The target is the acyl-CoA thioesterase from Pseudobutyrivibrio, possibly one domain of it.

Target sequence: MSEELMEMLAESLNANEFVKYNHIVMDDIELTGATAHIDIVPETLNVLGIAHGGAHFTLADTCAGYTARADGRQYVTQQSNYYFLKGAKSGRITAKGKVVKRTRKFCIIDVEVTDDNGELVSKGTFDYYCVADHQ

Starting binder sequence: SALNEDGVPRIPPGATFYGLVAMFALPGETPEERLERIEAAARTLQKTKKARLLELAREQGVTDVEAEVKDVKIRMPTPDGARILVKFRIVRKQ

Predicted complex (target, then binder):
Amino acid sequence: MSEELMEMLAESLNANEFVKYNHIVMDDIELTGATAHIDIVPETLNVLGIAHGGAHFTLADTCAGYTARADGRQYVTQQSNYYFLKGAKSGRITAKGKVVKRTRKFCIIDVEVTDDNGELVSKGTFDYYCVADHQ
Amino acid sequence: SALNEDGVPRIPPGATFYGLVAMFALPGETPEERLERIEAAARTLQKTKKARLLELAREQGVTDVEAEVKDVKIRMPTPDGARILVKFRIVRKQ
């Protein structure tokens, strides 16, 4: 990935109010997969005192979406199937994306979210549709 | 080609790579606490990306290299936003 593309993706992340709202940190972006995390704060928790399903999903969608954007194209989320597997009360949850398929028109990306013990807390698959080709 | 058929970057000596962190200030975080967290993230990025690049190199049969940090840029374009860009170069081991 070029320096210019990395700068543009970082600028996009810093301009994303929903990423800010969810306290998401992007830890790195690679064409094969990005890594991102949330350090759990009270705003992350649902009424049961565990990370909200929406926080898991937004973290995973952000991680997968920037995995897709690593080719320099623009994408929108088209479809996802997601599983919430274990509660996380505190500490860090970390999403790691992995490209399943990248074509001219779409990307399919798996995401696994783990806690500080390396235990899987959520996972899913995301389909991204290419809406602009910015080569 | 800079990529193999699976989209994995090739890791030859002389190649340049970038690592990225993008983050926000936390609620109630002091300027000093924020700076400490940004600097810790920069150190972590350097360590983890270097290890990742060397892992990829090893998988490609390239074992006589190091990943050298060439530049660290920290930018804070808004009151709450920060981004860290680290430039690496693959060099032959001495």
């Amino acid at each position: 990935m070029s320096e210019e593309l990395m700068e543009m993706l970082a600028e996009s992340l810093n301009a994303n109010e929903f990423v800010k709202y969810n306290h998401i940190v992007m830890d790195d972006i690679e064409l094969t997969g990005a890594t991102a995390h949330i350090d759990i704060v009270p705003e992350t928790l649902n009424v049961l005192g565990i990370a909200h399903g929406g926080a898991h999903f937004t973290l995973a969608d952000t991680c997968a979406g920037y995995t897709a954007r690593a080719d320099g194209r623009q994408y929108v989320t088209q479809q996802s199937n997601y599983y919430f597997l274990k509660g996380a009360k505190s500490g860090r949850i970390t999403a790691k994306g992995k490209v399943v398929k990248r074509t001219r028109k779409f990307c399919i990306i798996d995401v696994e979210v783990t806690d500080d013990n390396g235990e899987l807390v959520s996972k899913g698959t995301f389909d991204y549709y290419c809406v602009a080709d910015h080569q | 080609s800079a990529l193999n058929e699976d989209g994995v970057p090739r890791i030859p000596p002389g190649a340049t790579f970038y690592g990225l962190v993008a983050m926000f200030a936390l609620p109630g975080e002091t300027p000093e606490e924020r700076l400490e967290r940004i600097e810790a993230a920069a150190r972590t990025l350097q360590k983890t990306k270097k290890a990742r690049l060397l892992e990829l190199a090893r998988e490609q049969g390239v074992t006589d290299v190091e990943a050298e940090v060439k530049d660290v840029k920290i930018r804070m374009p808004t009151p709450d936003g920060a981004r860290i860009l680290v430039k690496f170069r693959i060099v032959r081991k001495q």

Every structure, contact and binding outcome described here comes from computer prediction; none has been measured.

## L45->K

What happens when L45, on the binder's first helix, becomes a lysine in the starting design, the first parent? Predicted affinity falls sharply, so the parent is unchanged. In the parent, L45 makes only slight contact with target residues D27 and D28. K45 gains a salt bridge with D28 and an H-bond to the backbone of D27. Meanwhile, the neighboring binder strand loses ground: the backbone of L20 gives up its H-bonds with D28, and V21 no longer rests on D27. The likely reason is that the new charged contact comes at the expense of the strand's hold on the same stretch of target.

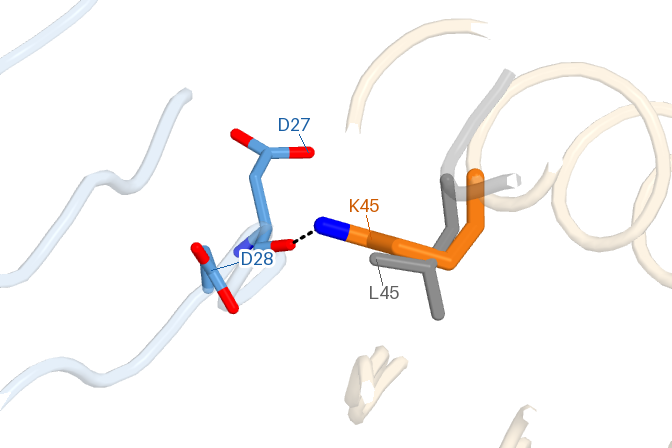
Close-up of L45->K with target residues D27 and D28; the old side chain is gray, the new one orange and the target's residues blue. Here and below, any dashes link polar atoms that lie close in one sampled model; only those that persist from model to model count as bonds in the text.

## K49->H

K49 sits one helical turn further along the same binder helix. How does the parent fare when this lysine is swapped for histidine? Predicted affinity drops a long way, and the parent stays. K49 forms salt bridges with two acidic target residues, D28 and E30. The model gives no reliable placement for H49, so its new contacts can't be read. Histidine is mostly uncharged at neutral pH, and the loss of a full positive charge facing two acids probably explains the fall.

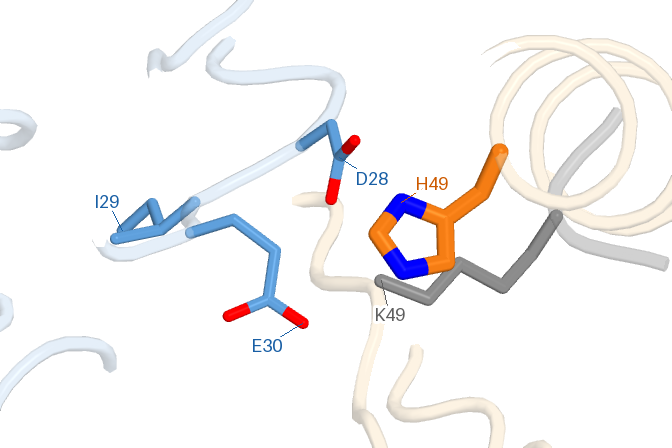
Close-up of K49->H with target residues D28, I29 and E30.

## A22->G

A22 lies in the middle of the binder's first strand. What does trimming it to glycine do? Predicted affinity falls steeply, and the swap is not kept. The alanine's small side chain rests on target L13, while its backbone pairs with the backbone of target M26. The variant's pose is too uncertain to show which of these survives. Glycine has no side chain to place against L13, and it makes a strand more flexible; either way, the swap plausibly weakens this edge.

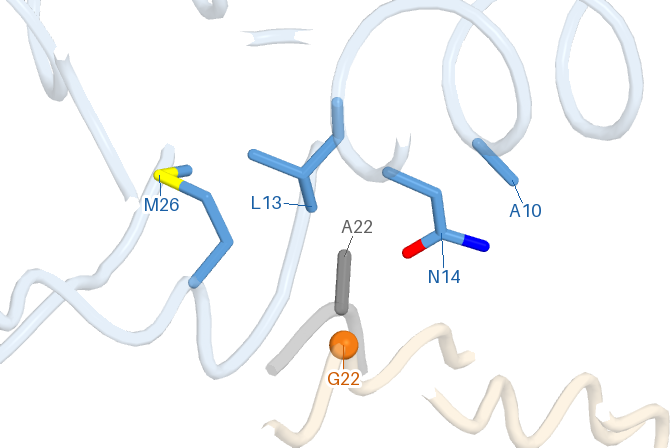
Close-up of A22->G with target residues A10, L13, N14 and M26.

## V21->I with F24->R

Two swaps now arrive together on the first strand: V21 becomes isoleucine and F24 becomes arginine. Where does the pair leave the binder? Far behind the parent in predicted affinity, so neither swap is carried forward. In the parent, V21 lies against target D27, and F24 covers target N14, V19 and K20. The new pose can't be trusted in detail. Arginine puts a positive charge where an aromatic ring had been, close to the target's own positive K20, which may well hurt. Still, the two swaps were never separated here, so the blame can't be assigned.

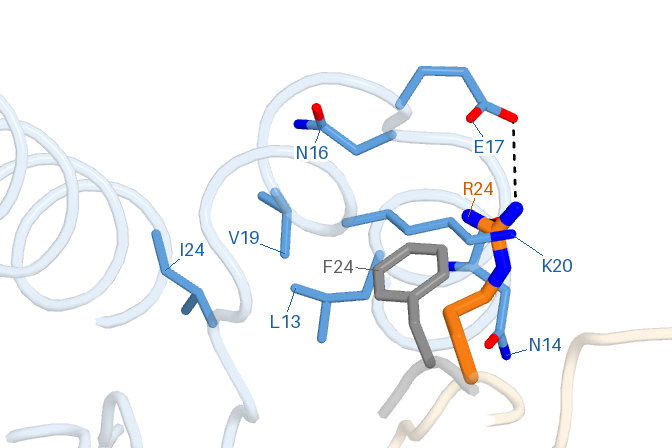
Close-up of F24->R with target residues including N14, V19 and K20.

## G19->D with F24->Y

Position 24 changes again, this time to tyrosine, alongside G19->D near the start of the same strand. Does this pair do any better? No: predicted affinity again falls sharply, and the parent holds. G19 only brushes target M6 and D28, while F24 has the same three partners as before. No dependable pose shows where D19 or Y24 ends up. An aspartate at 19 would bring a negative charge near the negative D28, a plausible source of trouble, though Y24 could share the responsibility.

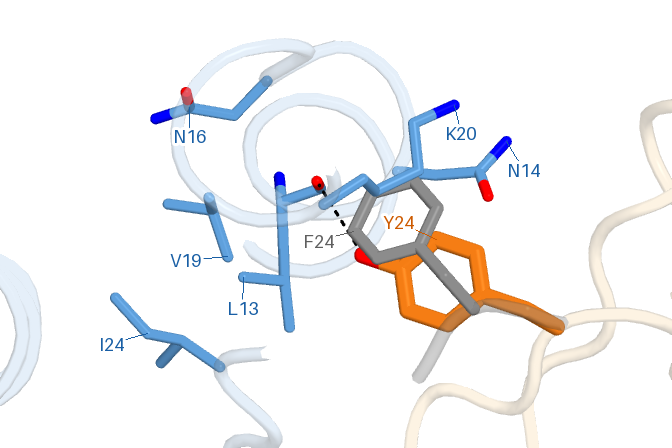
Close-up of F24->Y with target residues including N14, V19 and K20.

## G19->L

What if G19 alone is changed, to the larger, greasy leucine? Predicted affinity falls sharply once more, and the parent is retained. This time only one swap is involved, so the loss belongs to position 19. The glycine has just light contact with target M6 and D28, and the model is unsure how L19 would sit. Since leucine carries no charge, size is the more likely problem: there may be little room for a side chain here.

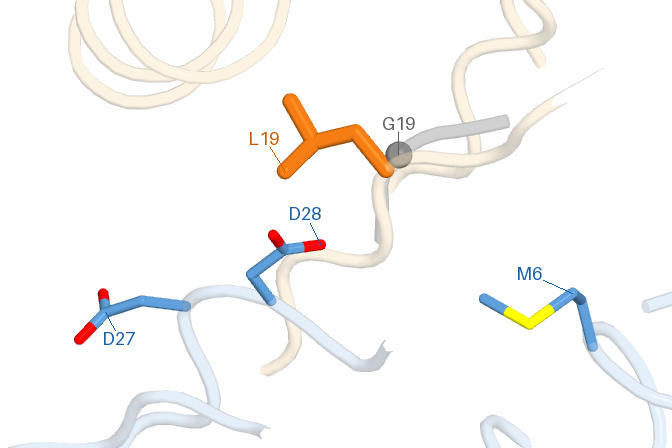
Close-up of G19->L with target residues M6, D27 and D28.

## G81->A

G81 is on the binder's third strand. What does adding a single methyl group, G81->A, achieve? Predicted affinity rises clearly, and this variant becomes the new parent. The glycine hardly meets target N14, whereas A81 sits snugly against it. Nearby, the binder's R83 also picks up an H-bond to N14. A small side chain seems to fill a gap that glycine leaves open.

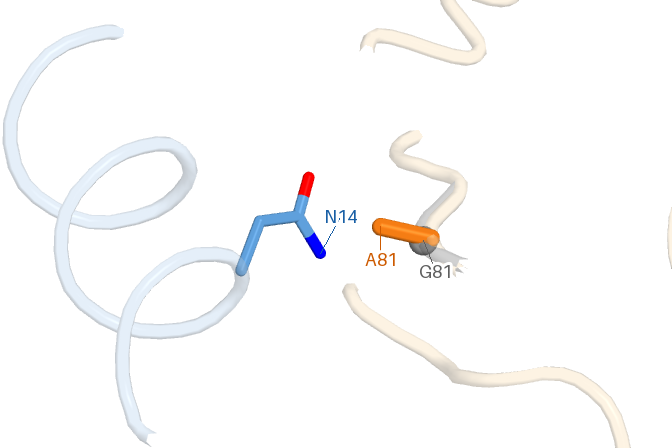
Close-up of G81->A with target residue N14.

## K49->N

In the new parent, K49 is swapped for asparagine, which is polar but uncharged. What follows? A large fall in predicted affinity, leaving the parent in place. The lysine lies along target D28 and has salt bridges with both D28 and E30. N49 has no trustworthy position in the model. Asparagine can form H-bonds but can't supply a positive charge, so polarity alone appears not to be enough.

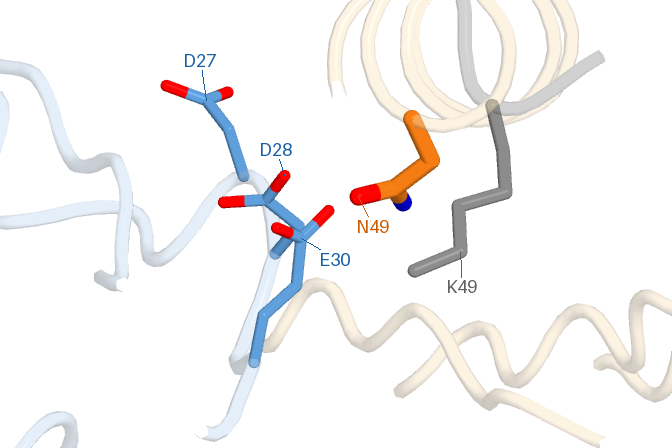
Close-up of K49->N with target residues D27, D28 and E30.

## K49->I

How does isoleucine, a greasy side chain, perform at the same helix position? Predicted affinity falls far below the parent's, and K49 remains. The salt bridges to target D28 and E30 are what the lysine contributes, and isoleucine has no means of making them. The predicted pose is too vague to say what I49 touches instead. An uncharged side chain facing two acids is the simplest explanation.

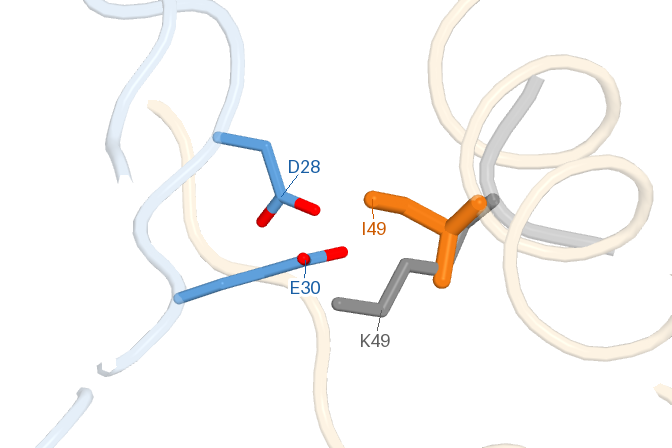
Close-up of K49->I, with the variant laid onto the earlier design's pose, and target residues D28 and E30.

## L20->E with D80->G

Next come two swaps in different places: L20->E on the first strand and D80->G in a loop. What do they do together? Predicted affinity falls sharply, and both are dropped. The parent's L20 nestles among target M6, A10 and I29 while its backbone H-bonds with D28. D80 forms a salt bridge with target K20. The variant's own contacts are unresolved. Placing a charged glutamate among greasy neighbors is a likely cause, but this pair alone can't rule out a cost from losing D80.

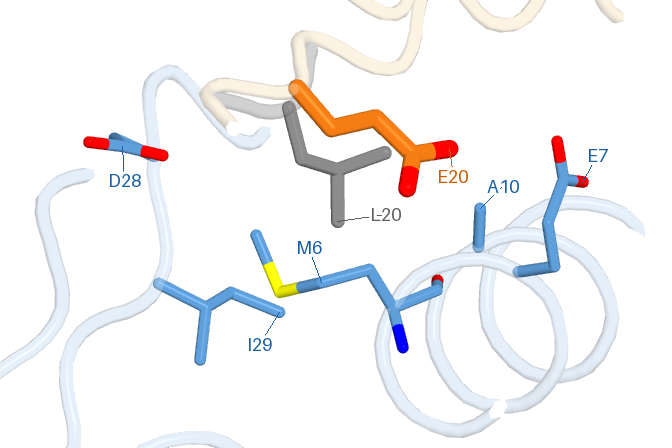
Close-up of L20->E, with the variant laid onto the earlier design's pose, and target residues including M6, A10 and I29.

## L26->R with K47->A

Here L26, in the loop after the first strand, becomes arginine, and K47, on the helix, becomes alanine. Where does predicted affinity go? It rises clearly, and the double variant becomes the parent. L26 merely grazes target H23, while R26 reaches target D39 and forms a salt bridge with it. Position 47 has no steady target contact before or after. One contact is lost elsewhere, as the binder's P77 comes away from target N14. The new pairing of opposite charges is the visible gain, but with both swaps made at once, K47->A may have contributed too.

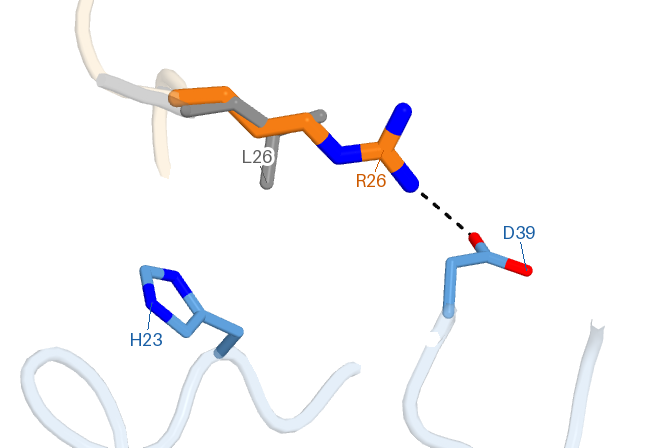
Close-up of L26->R with target residues H23 and D39.

## D80->S

What happens when D80 is changed by itself, to serine? Predicted affinity hardly moves, and the parent is kept. The aspartate's salt bridge with target K20 gives way to an H-bond from S80 to the same residue. A polar link seems able to stand in for the charged one, which suggests that the negative charge here is not essential.

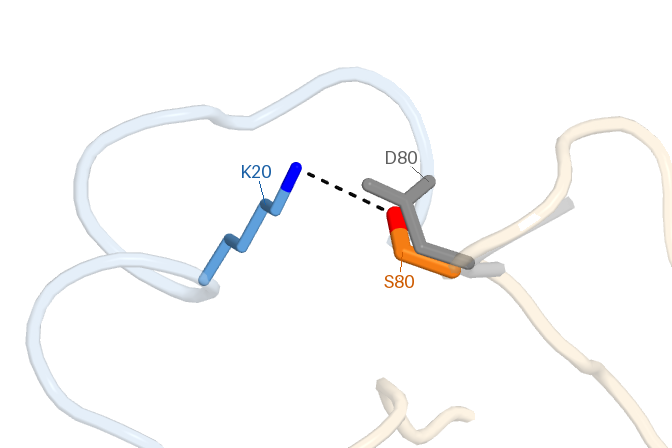
Close-up of D80->S with target residue K20.

## R83->S

R83, on the third strand, has many contacts: a salt bridge with target E7, packing against A10 and E11, and an H-bond to N14. How does the binder do with a short serine in its place?

Predicted affinity rises clearly, and the variant becomes the parent. S83 keeps only faint contact with A10 and N14, while P77 settles back against N14. The contact list alone would not have foretold this. Perhaps the arginine's charge was partly redundant, since the binder's R75 also forms a salt bridge with E7.

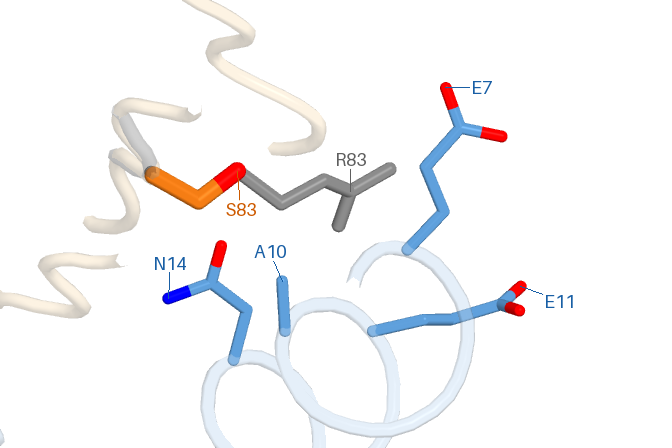
Close-up of R83->S with target residues E7, A10, E11 and N14.

## K49->V

Position 49 is tried once more, now with valine. Does the improved parent tolerate it? It does not: predicted affinity falls sharply, and the lysine stays. V49 only skims target D28, and the salt bridges to D28 and E30 are gone. The binder's R52 gains a salt bridge with D28, yet this doesn't make up the difference. Other contacts slip as well: L20's backbone loses an H-bond to D28, P27 leaves H23, and L85 leaves E7. As with the other replacements here, the missing positive charge is the likeliest cause.

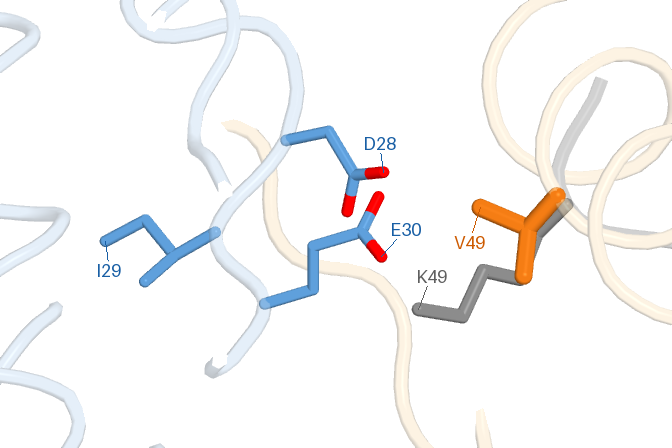
Close-up of K49->V with target residues D28, I29 and E30.

## A81->M

If alanine suits position 81, what does the much longer methionine do? It brings a steep fall in predicted affinity, and A81 stays. M81 still rests on target N14, but its surroundings suffer: L20 loses target M6, A82's backbone loses its H-bond to N14, and L85 loses E7. The bulkier side chain probably pushes the neighboring contacts out of place.

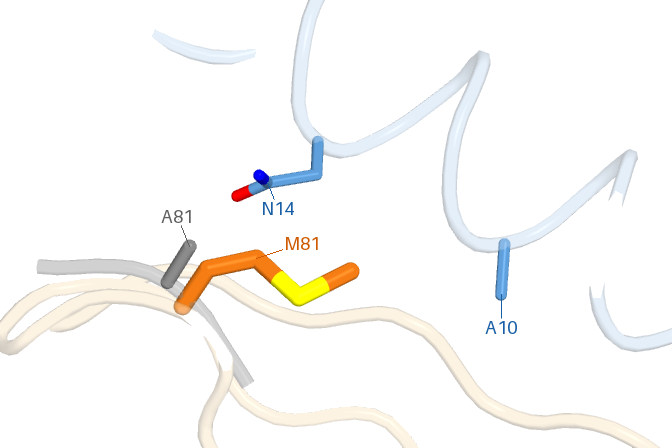
Close-up of A81->M with target residues A10 and N14.

## L3->R

L3 sits in the loop near the binder's start. What changes when it becomes arginine? Predicted affinity stays about level, so the parent is not replaced. L3 rests on target L31, a contact that R3 gives up without finding a steady one of its own. Elsewhere, R26 lies more closely against D39. The L31 contact is probably a minor one.

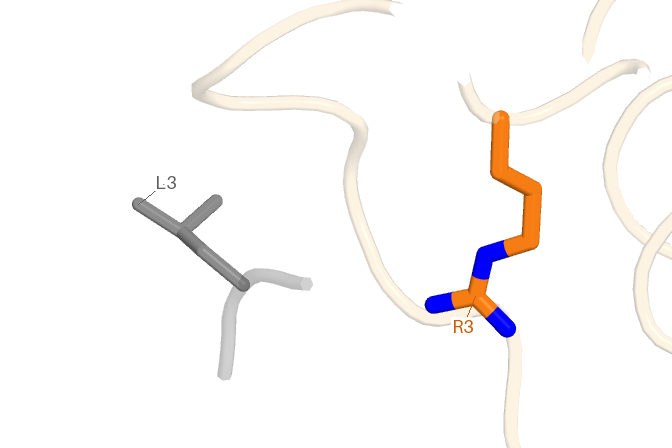
Close-up of L3->R, with the old binder laid onto the new pose; no target residue is close enough to be drawn.

## The best design

The overall best is the parent left standing after L3->R: the starting design plus G81->A, L26->R, K47->A and R83->S. Its predicted affinity is far above the start's, and its modelled interface is confident.

Final binder sequence: SALNEDGVPRIPPGATFYGLVAMFARPGETPEERLERIEAAARTLQATKKARLLELAREQGVTDVEAEVKDVKIRMPTPDAASILVKFRIVRKQ

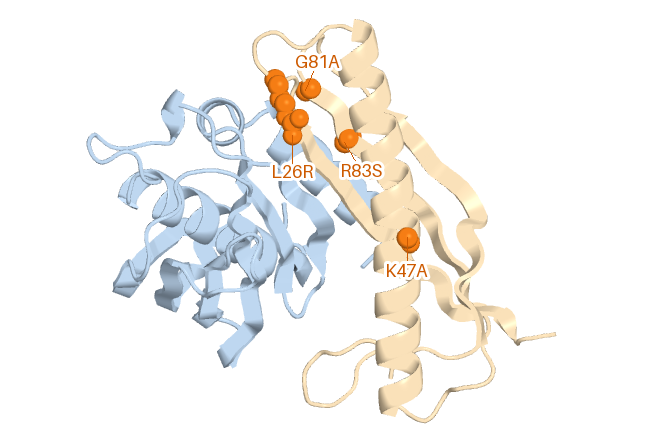
The whole final complex, with the target pale blue, the binder pale orange and the side chains that differ from the start shown as orange spheres.

## What this target wants from a binder

The predictions favor a positive charge at position 49, facing target D28 and E30. Histidine, asparagine, isoleucine and valine all fail there. Adding a lysine nearby, at 45, doesn't help either, so placement matters as much as charge.

The first strand is the least forgiving region. The predictions favor glycine at 19, alanine at 22, and probably a greasy residue at 20 and phenylalanine at 24. Those last two were changed only alongside other swaps, so they are less certain.

On the third strand, small side chains do best: alanine at 81, where glycine is too little and methionine too much, and serine rather than arginine at 83. In the loops, an arginine at 26 can reach target D39, though its benefit was never separated from K47->A, and target R92 is a like charge close by. Position 80 accepts aspartate or serine opposite K20, and position 3 seems to matter little.

What to avoid, then, is bulk at 19 or 81, loss of the charge at 49, and judging a swap by its number of contacts: R83->S gives up several and is still predicted to bind better.